Nanobody substitutions against a COX assembly mitochondrial protein

The target, COX assembly mitochondrial protein from Pucciniomycotina: METLSRREEEVLRKSLKSDALKTCDPVVRDFAQCTEGRTVSIVWTCRKPLRAMQDCLRIHMSQDVVDQAKVDFLARRKASAQGAQPVISQAQMPSA

The starting nanobody, numbered sequentially: EVQLVESGGGLVQAGGSLRLSCVASGITISNSPLAWYRQPPGNERDWVATINGGRTIYADSVKGRFTVSRDNAKNTLYLQMNSLEPEDTATYYCWDLDNKIWGQGTLVTVSS

Structure prediction before any mutation:
Amino acid sequence: METLSRREEEVLRKSLKSDALKTCDPVVRDFAQCTEGRTVSIVWTCRKPLRAMQDCLRIHMSQDVVDQAKVDFLARRKASAQGAQPVISQAQMPSA
Amino acid sequence: EVQLVESGGGLVQAGGSLRLSCVASGITISNSPLAWYRQPPGNERDWVATINGGRTIYADSVKGRFTVSRDNAKNTLYLQMNSLEPEDTATYYCWDLDNKIWGQGTLVTVSS
């Protein structure tokens, strides 16, 4: 079965969030710069840089990106298990 | 020293194709997360596409028409642009996610 553990999913989601913030940094900065010194109507006045930032972040947090990352993670885990673990000594321990 | 140099821009008719190149130095393309950005004349810059490890991610406006690839031997990132539309007119830039470095940009003009 191709599923991630809770810990694996947590690590993956943190990684994707970090990647999104790095990838979208230019448009996040553009929005932040537009908001400098403004207290009213930021959403309207900074509408274009806001949209650019939102579109970038939305795509990087989308279910499609998460699904692709899960597929990639599972492929790497499967390859590692097939090449890296010749013996599983814990499987031979007697049960109590 | 990290450097990114874009090239391949020019004038193209709507429906045409163009391939942009981003030659890197000071980093190894295969190990580096990179993105393409564009800035239309007189407008804010927009994210276009990202390549990070084995993942490629595209903005909705270009998905299905643009493809990112790399040539590790030449340390070069490519952006293949097909079915170009006038809305794709912009200066296109590489962005290095980790080092936060831009290239100089290459202008693409799509005429109708």

All structures and effects below are a model's predictions, unverified by experiment.

Trial 1. R55->N/W95->M changed two binder residues. R55 had formed a salt bridge with target D19 and rested against Q68 and A69, while W95 had covered target P26 and hydrogen-bonded to the K22 backbone. The model suggested much lower affinity than before. It found no reliable placement for the variant, and either substitution could have been responsible.

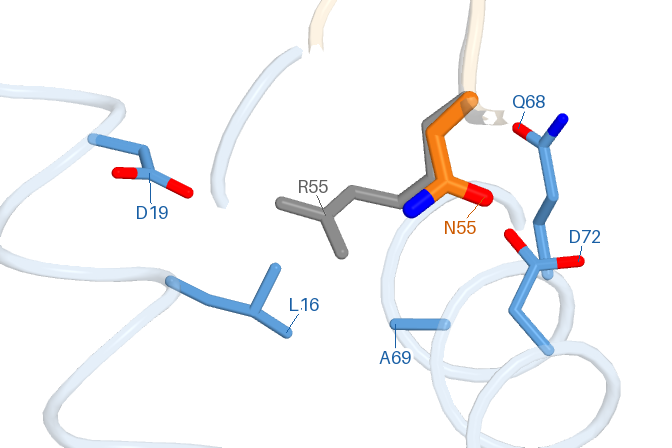
R55->N overlaid on the earlier pose near target D19, Q68 and A69, with the old side chain gray, the new orange and the target blue. Throughout, dashed lines are the polar contacts of just the one model drawn; the description keeps to bonds found in a majority of the models.

Trial 2. G54->R/T56->I altered CDR2, where G54 had grazed target D72 and T56 had no lasting contact. The prediction placed the pair above the starting sequence, making it the working design. Neither new side chain held a steady contact, and binder W95 lost its hydrogen bond, so the contacts did not explain the gain.

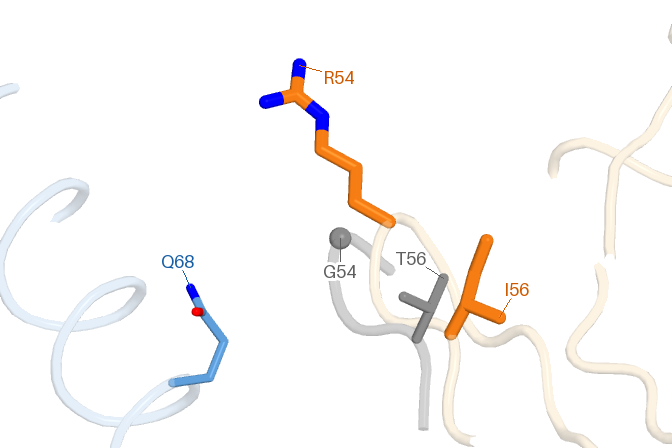
G54->R/T56->I near target Q68.

Trial 3. T50->I replaced a CDR2 threonine lying against target T23. Predicted engagement of the target waned sharply, leaving no dependable pose. Isoleucine may have been too bulky, and it lacked the hydroxyl that could reach target H60, a hydrogen-bond partner in the starting design.

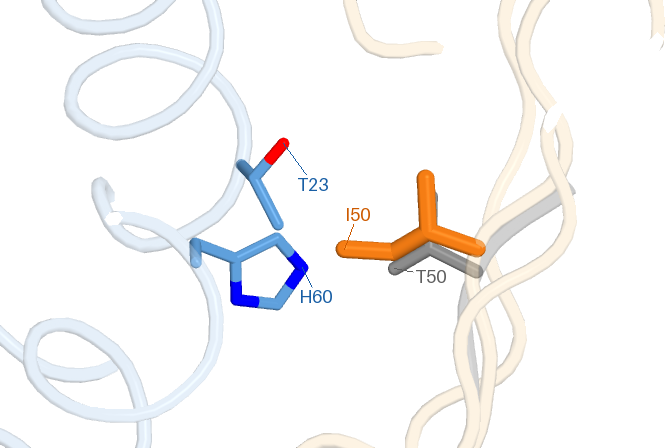
T50->I beside target T23 and H60.

Trial 4. W95->V exchanged the CDR3 tryptophan resting on target P26. Computed affinity stood far below that of the working design, and the complex became uncertain. Proline rings stack well against aromatic faces, which valine probably could not imitate.

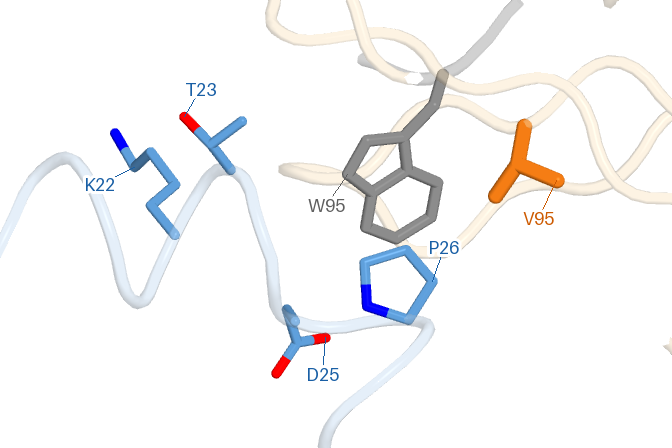
W95->V beside target K22, T23, D25 and P26.

Trial 5. I57->S/K100->S replaced an isoleucine in CDR2 that touched target V65 and a lysine in CDR3 near the like-charged target R29. The model suggested a large drop in affinity. S57 only brushed target I59, H60 and V65, and S100 held no contact. Lost hydrophobic packing was a plausible cause, though the substitutions were not separated.

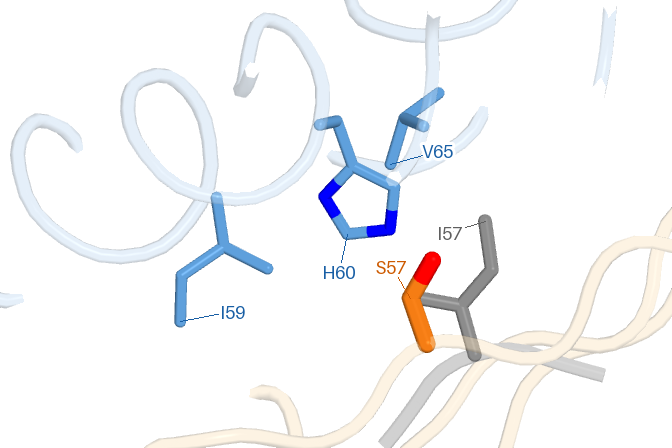
I57->S beside target I59, H60 and V65.

Trial 6. N52->S/I57->L changed CDR2 residues that had skimmed target D19 and leaned on target V65, respectively. The prediction put the variant about level with the working design, which was retained. S52 made no lasting contact, while L57 met target H60 and V65. Leucine apparently preserved the hydrophobic fit, and the faint D19 contact seemed dispensable.

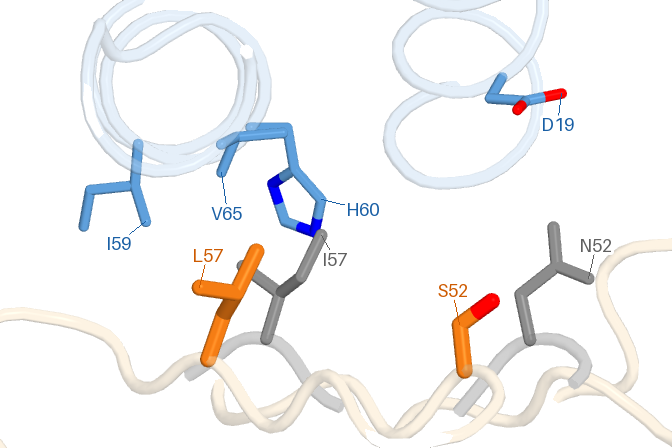
N52->S/I57->L near target D19, I59, H60 and V65.

Trial 7. N52->K/K100->Y revisited the asparagine at the edge of target D19 and the lysine near target R29. Modelled engagement weakened. K52 formed a salt bridge with D19 and Y100 lay against target D25, but binder E44 lost touch with target K48. The new contacts may have come at a cost elsewhere, and neither substitution could be blamed alone.

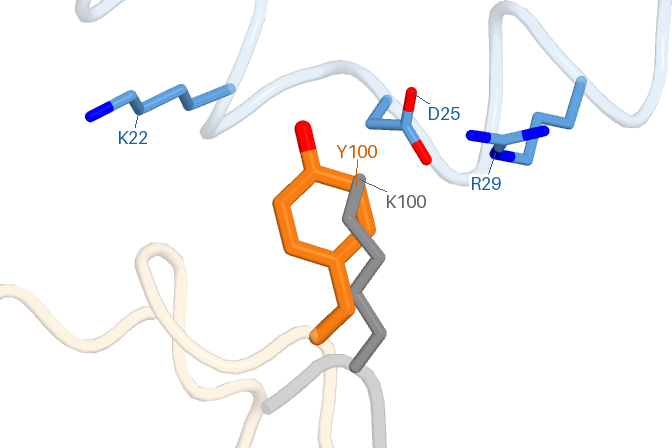
K100->Y near target K22, D25 and R29.

Trial 8. N52->Y/L97->A altered the same asparagine by target D19 and a CDR3 leucine nestled against target K22 and T23. Expected affinity stood far below the working design's, with no trustworthy binding arrangement. Alanine may have left a gap, or tyrosine may have crowded the interface.

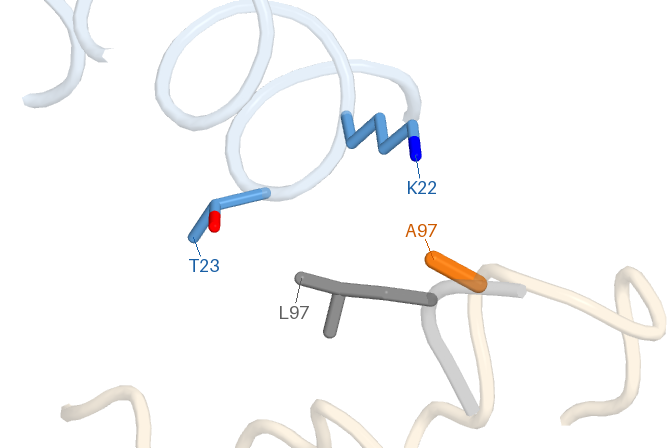
L97->A overlaid on the earlier pose by target K22 and T23.

Trial 9. W95->Y put a different aromatic in place of the tryptophan on target P26. The model suggested that this left affinity far lower. Y95 still reached P26, so an aromatic contact was not enough, and the broader indole ring probably mattered.

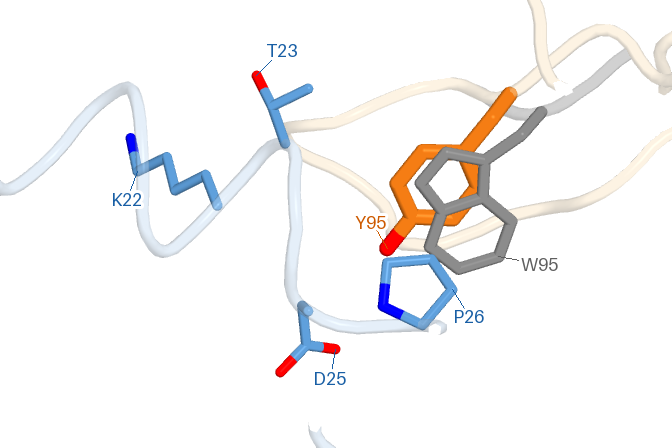
W95->Y beside target K22, T23, D25 and P26.

Trial 10. I57->T/K100->L replaced the binder residues against target V65 and near target R29. The prediction ranked the pair far beneath the working design and could not settle on a pose. As in trial 5, position 57 became smaller and more polar while position 100 lost its charge, so the two effects remained entangled.

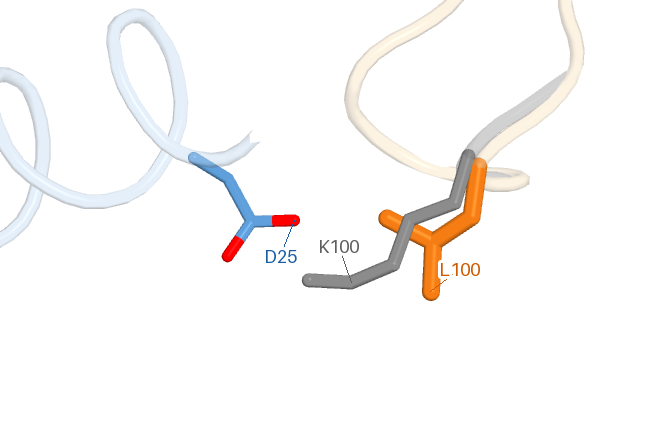
K100->L overlaid on the earlier pose near target D25.

Trial 11. W95->M, this time alone, swapped the ring over target P26 for a flexible chain. Computed engagement fell steeply, and no convincing complex emerged. Methionine was hydrophobic but presumably lacked the necessary flat surface. This substitution might therefore have been enough to account for trial 1.

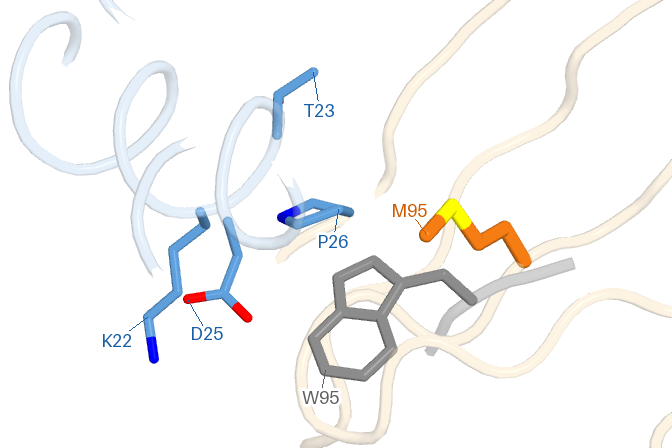
W95->M beside target K22, T23, D25 and P26.

Trial 12. W95->S put a small polar residue at the same contact with target P26. Predicted affinity stood far below the working design's, again without a credible placement. Like valine, tyrosine and methionine, serine probably covered too little of what tryptophan had buried.

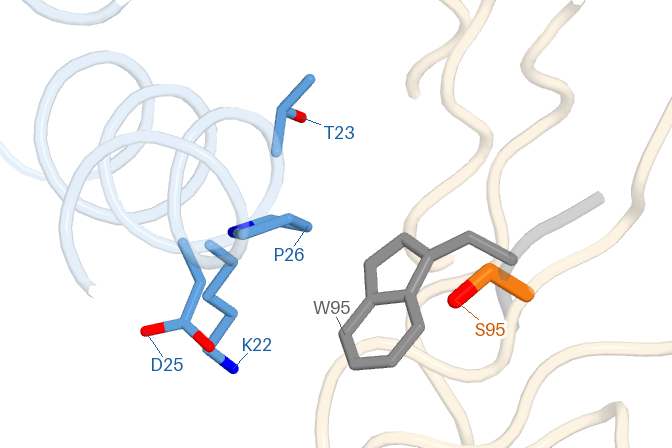
W95->S beside target K22, T23, D25 and P26.

Trial 13. L97->I rearranged the branching of the side chain against target K22 and T23. The model suggested higher affinity, and this became the working design. I97 kept both contacts, and binder T50 gained packing against target H60. Branching closer to the backbone may have steadied CDR3 or seated it more snugly.

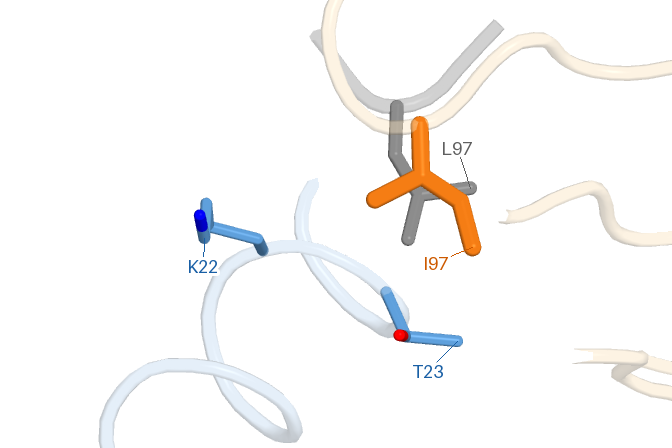
L97->I against target K22 and T23.

Trial 14. Y58->F/A59->F changed two residues at the end of CDR2, both in glancing contact with target I59. The prediction placed the variant far below the working design. F58 still only skimmed I59, but F59 reached target D55, and binder Y37 and I57 picked up target V27 and I59, respectively. These additions did not explain the loss, although a nonpolar ring would be a poor partner for aspartate.

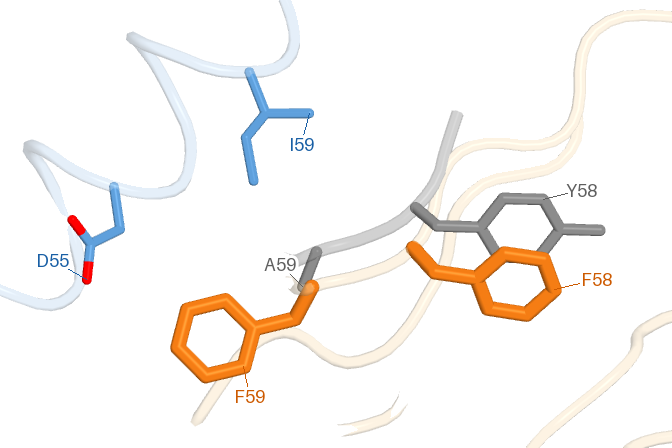
Y58->F/A59->F near target D55 and I59.

Trial 15. K100->E reversed the charge of a lysine that now lightly touched target D25. Predicted engagement dropped heavily, and the pose became unreliable. Repulsion from D25 was a likely contributor. Every variant lacking this lysine had fared worse, so its earlier proximity to target R29 was probably a misleading sign of trouble.

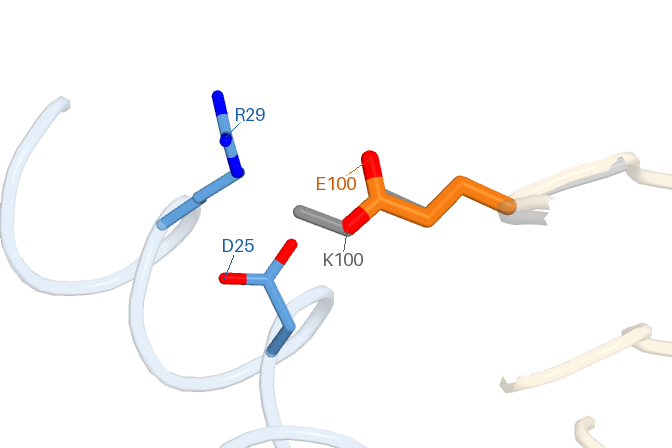
K100->E overlaid on the earlier pose near target D25 and R29.

Trial 16. I97->F introduced a ring where isoleucine met target K22 and T23. Modelled affinity stood below that of the working design. F97 touched the same two residues, which suggested a poorer fit of shape at a site suited to a medium-sized aliphatic chain.

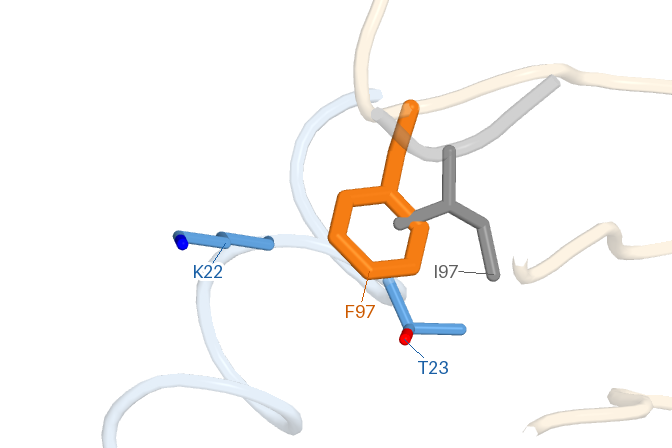
I97->F against target K22 and T23.

Trial 17. R55->Y/N99->S replaced an arginine by then only brushing target L16, V65 and A69, and a CDR3 asparagine with no persistent contact. The model suggested improved affinity, and the pair entered the working design. Y55 settled against target L16, V65 and Q68, while S99 stayed clear. Binder R54 gained a hydrogen bond to target S15 and a salt bridge with D19, and binder R45 gained packing with target D30. Tyrosine plausibly suited the largely nonpolar patch while R54 took up the charge pairing, though the serine's share was unknown.

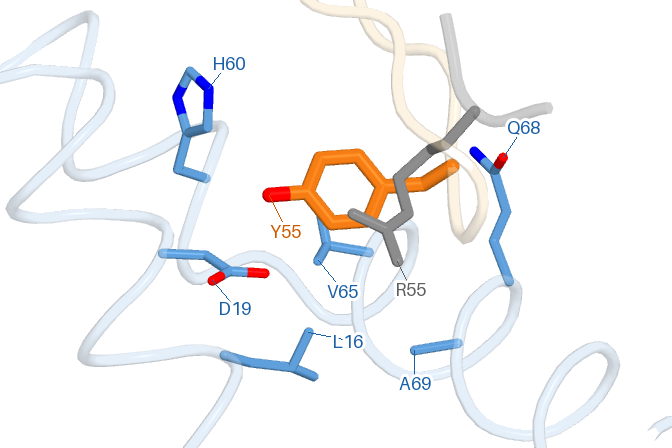
R55->Y among target L16, D19, H60, V65, Q68 and A69.

Trial 18. A35->D/T50->N changed a CDR1 alanine grazing target T23 and the threonine that touched T23 and hydrogen-bonded to target H60. The prediction put the variant far below the working design, with no well-defined complex. Aspartate may have buried an unpaired charge, or asparagine may have missed threonine's geometry.

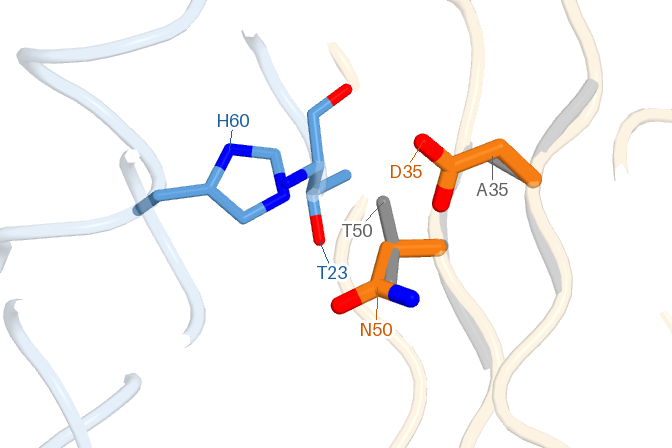
A35->D/T50->N overlaid on the earlier pose by target T23 and H60.

The best design came from trial 17 and carried G54->R/R55->Y/T56->I/L97->I/N99->S. Its predicted binding was far better than the start's, with a confidently modelled interface.

Final sequence: EVQLVESGGGLVQAGGSLRLSCVASGITISNSPLAWYRQPPGNERDWVATINGRYIIYADSVKGRFTVSRDNAKNTLYLQMNSLEPEDTATYYCWDIDSKIWGQGTLVTVSS

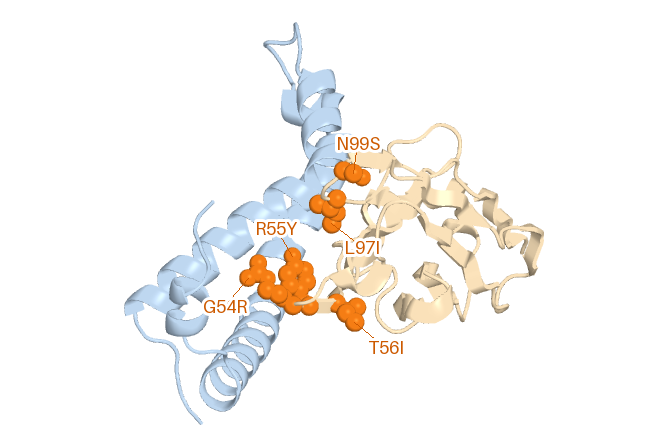
The final complex, with the target pale blue, the binder pale orange and side chains differing from the start as orange spheres.

The predictions favored close, shape-matched packing over target K22, T23 and P26, with tryptophan at binder position 95 and isoleucine at 97. They also favored a small hydroxyl-bearing threonine at 50, between target T23 and H60, and isoleucine or leucine at 57, against H60 and V65. In CDR2, the preferred combination had Y55 on the target's L16/V65 patch and R54 paired with target D19. Lysine was best retained at binder position 100.

The binder's framework supplied much of the remaining modelled interface, although it was never varied. Y37 and W102 flanked target P26, W47 covered target C56, I59 and H60, and R45 and D60 formed salt bridges with target D30 and R58, respectively.

The predictions argued against shrinking W95, or placing isoleucine at 50, phenylalanine at 97 or glutamate at 100. Polar residues at 57, aspartate at 35 and phenylalanines at 58 and 59 also looked unfavorable, but only paired substitutions tested them. Extra contacts alone were no guarantee of better predicted binding.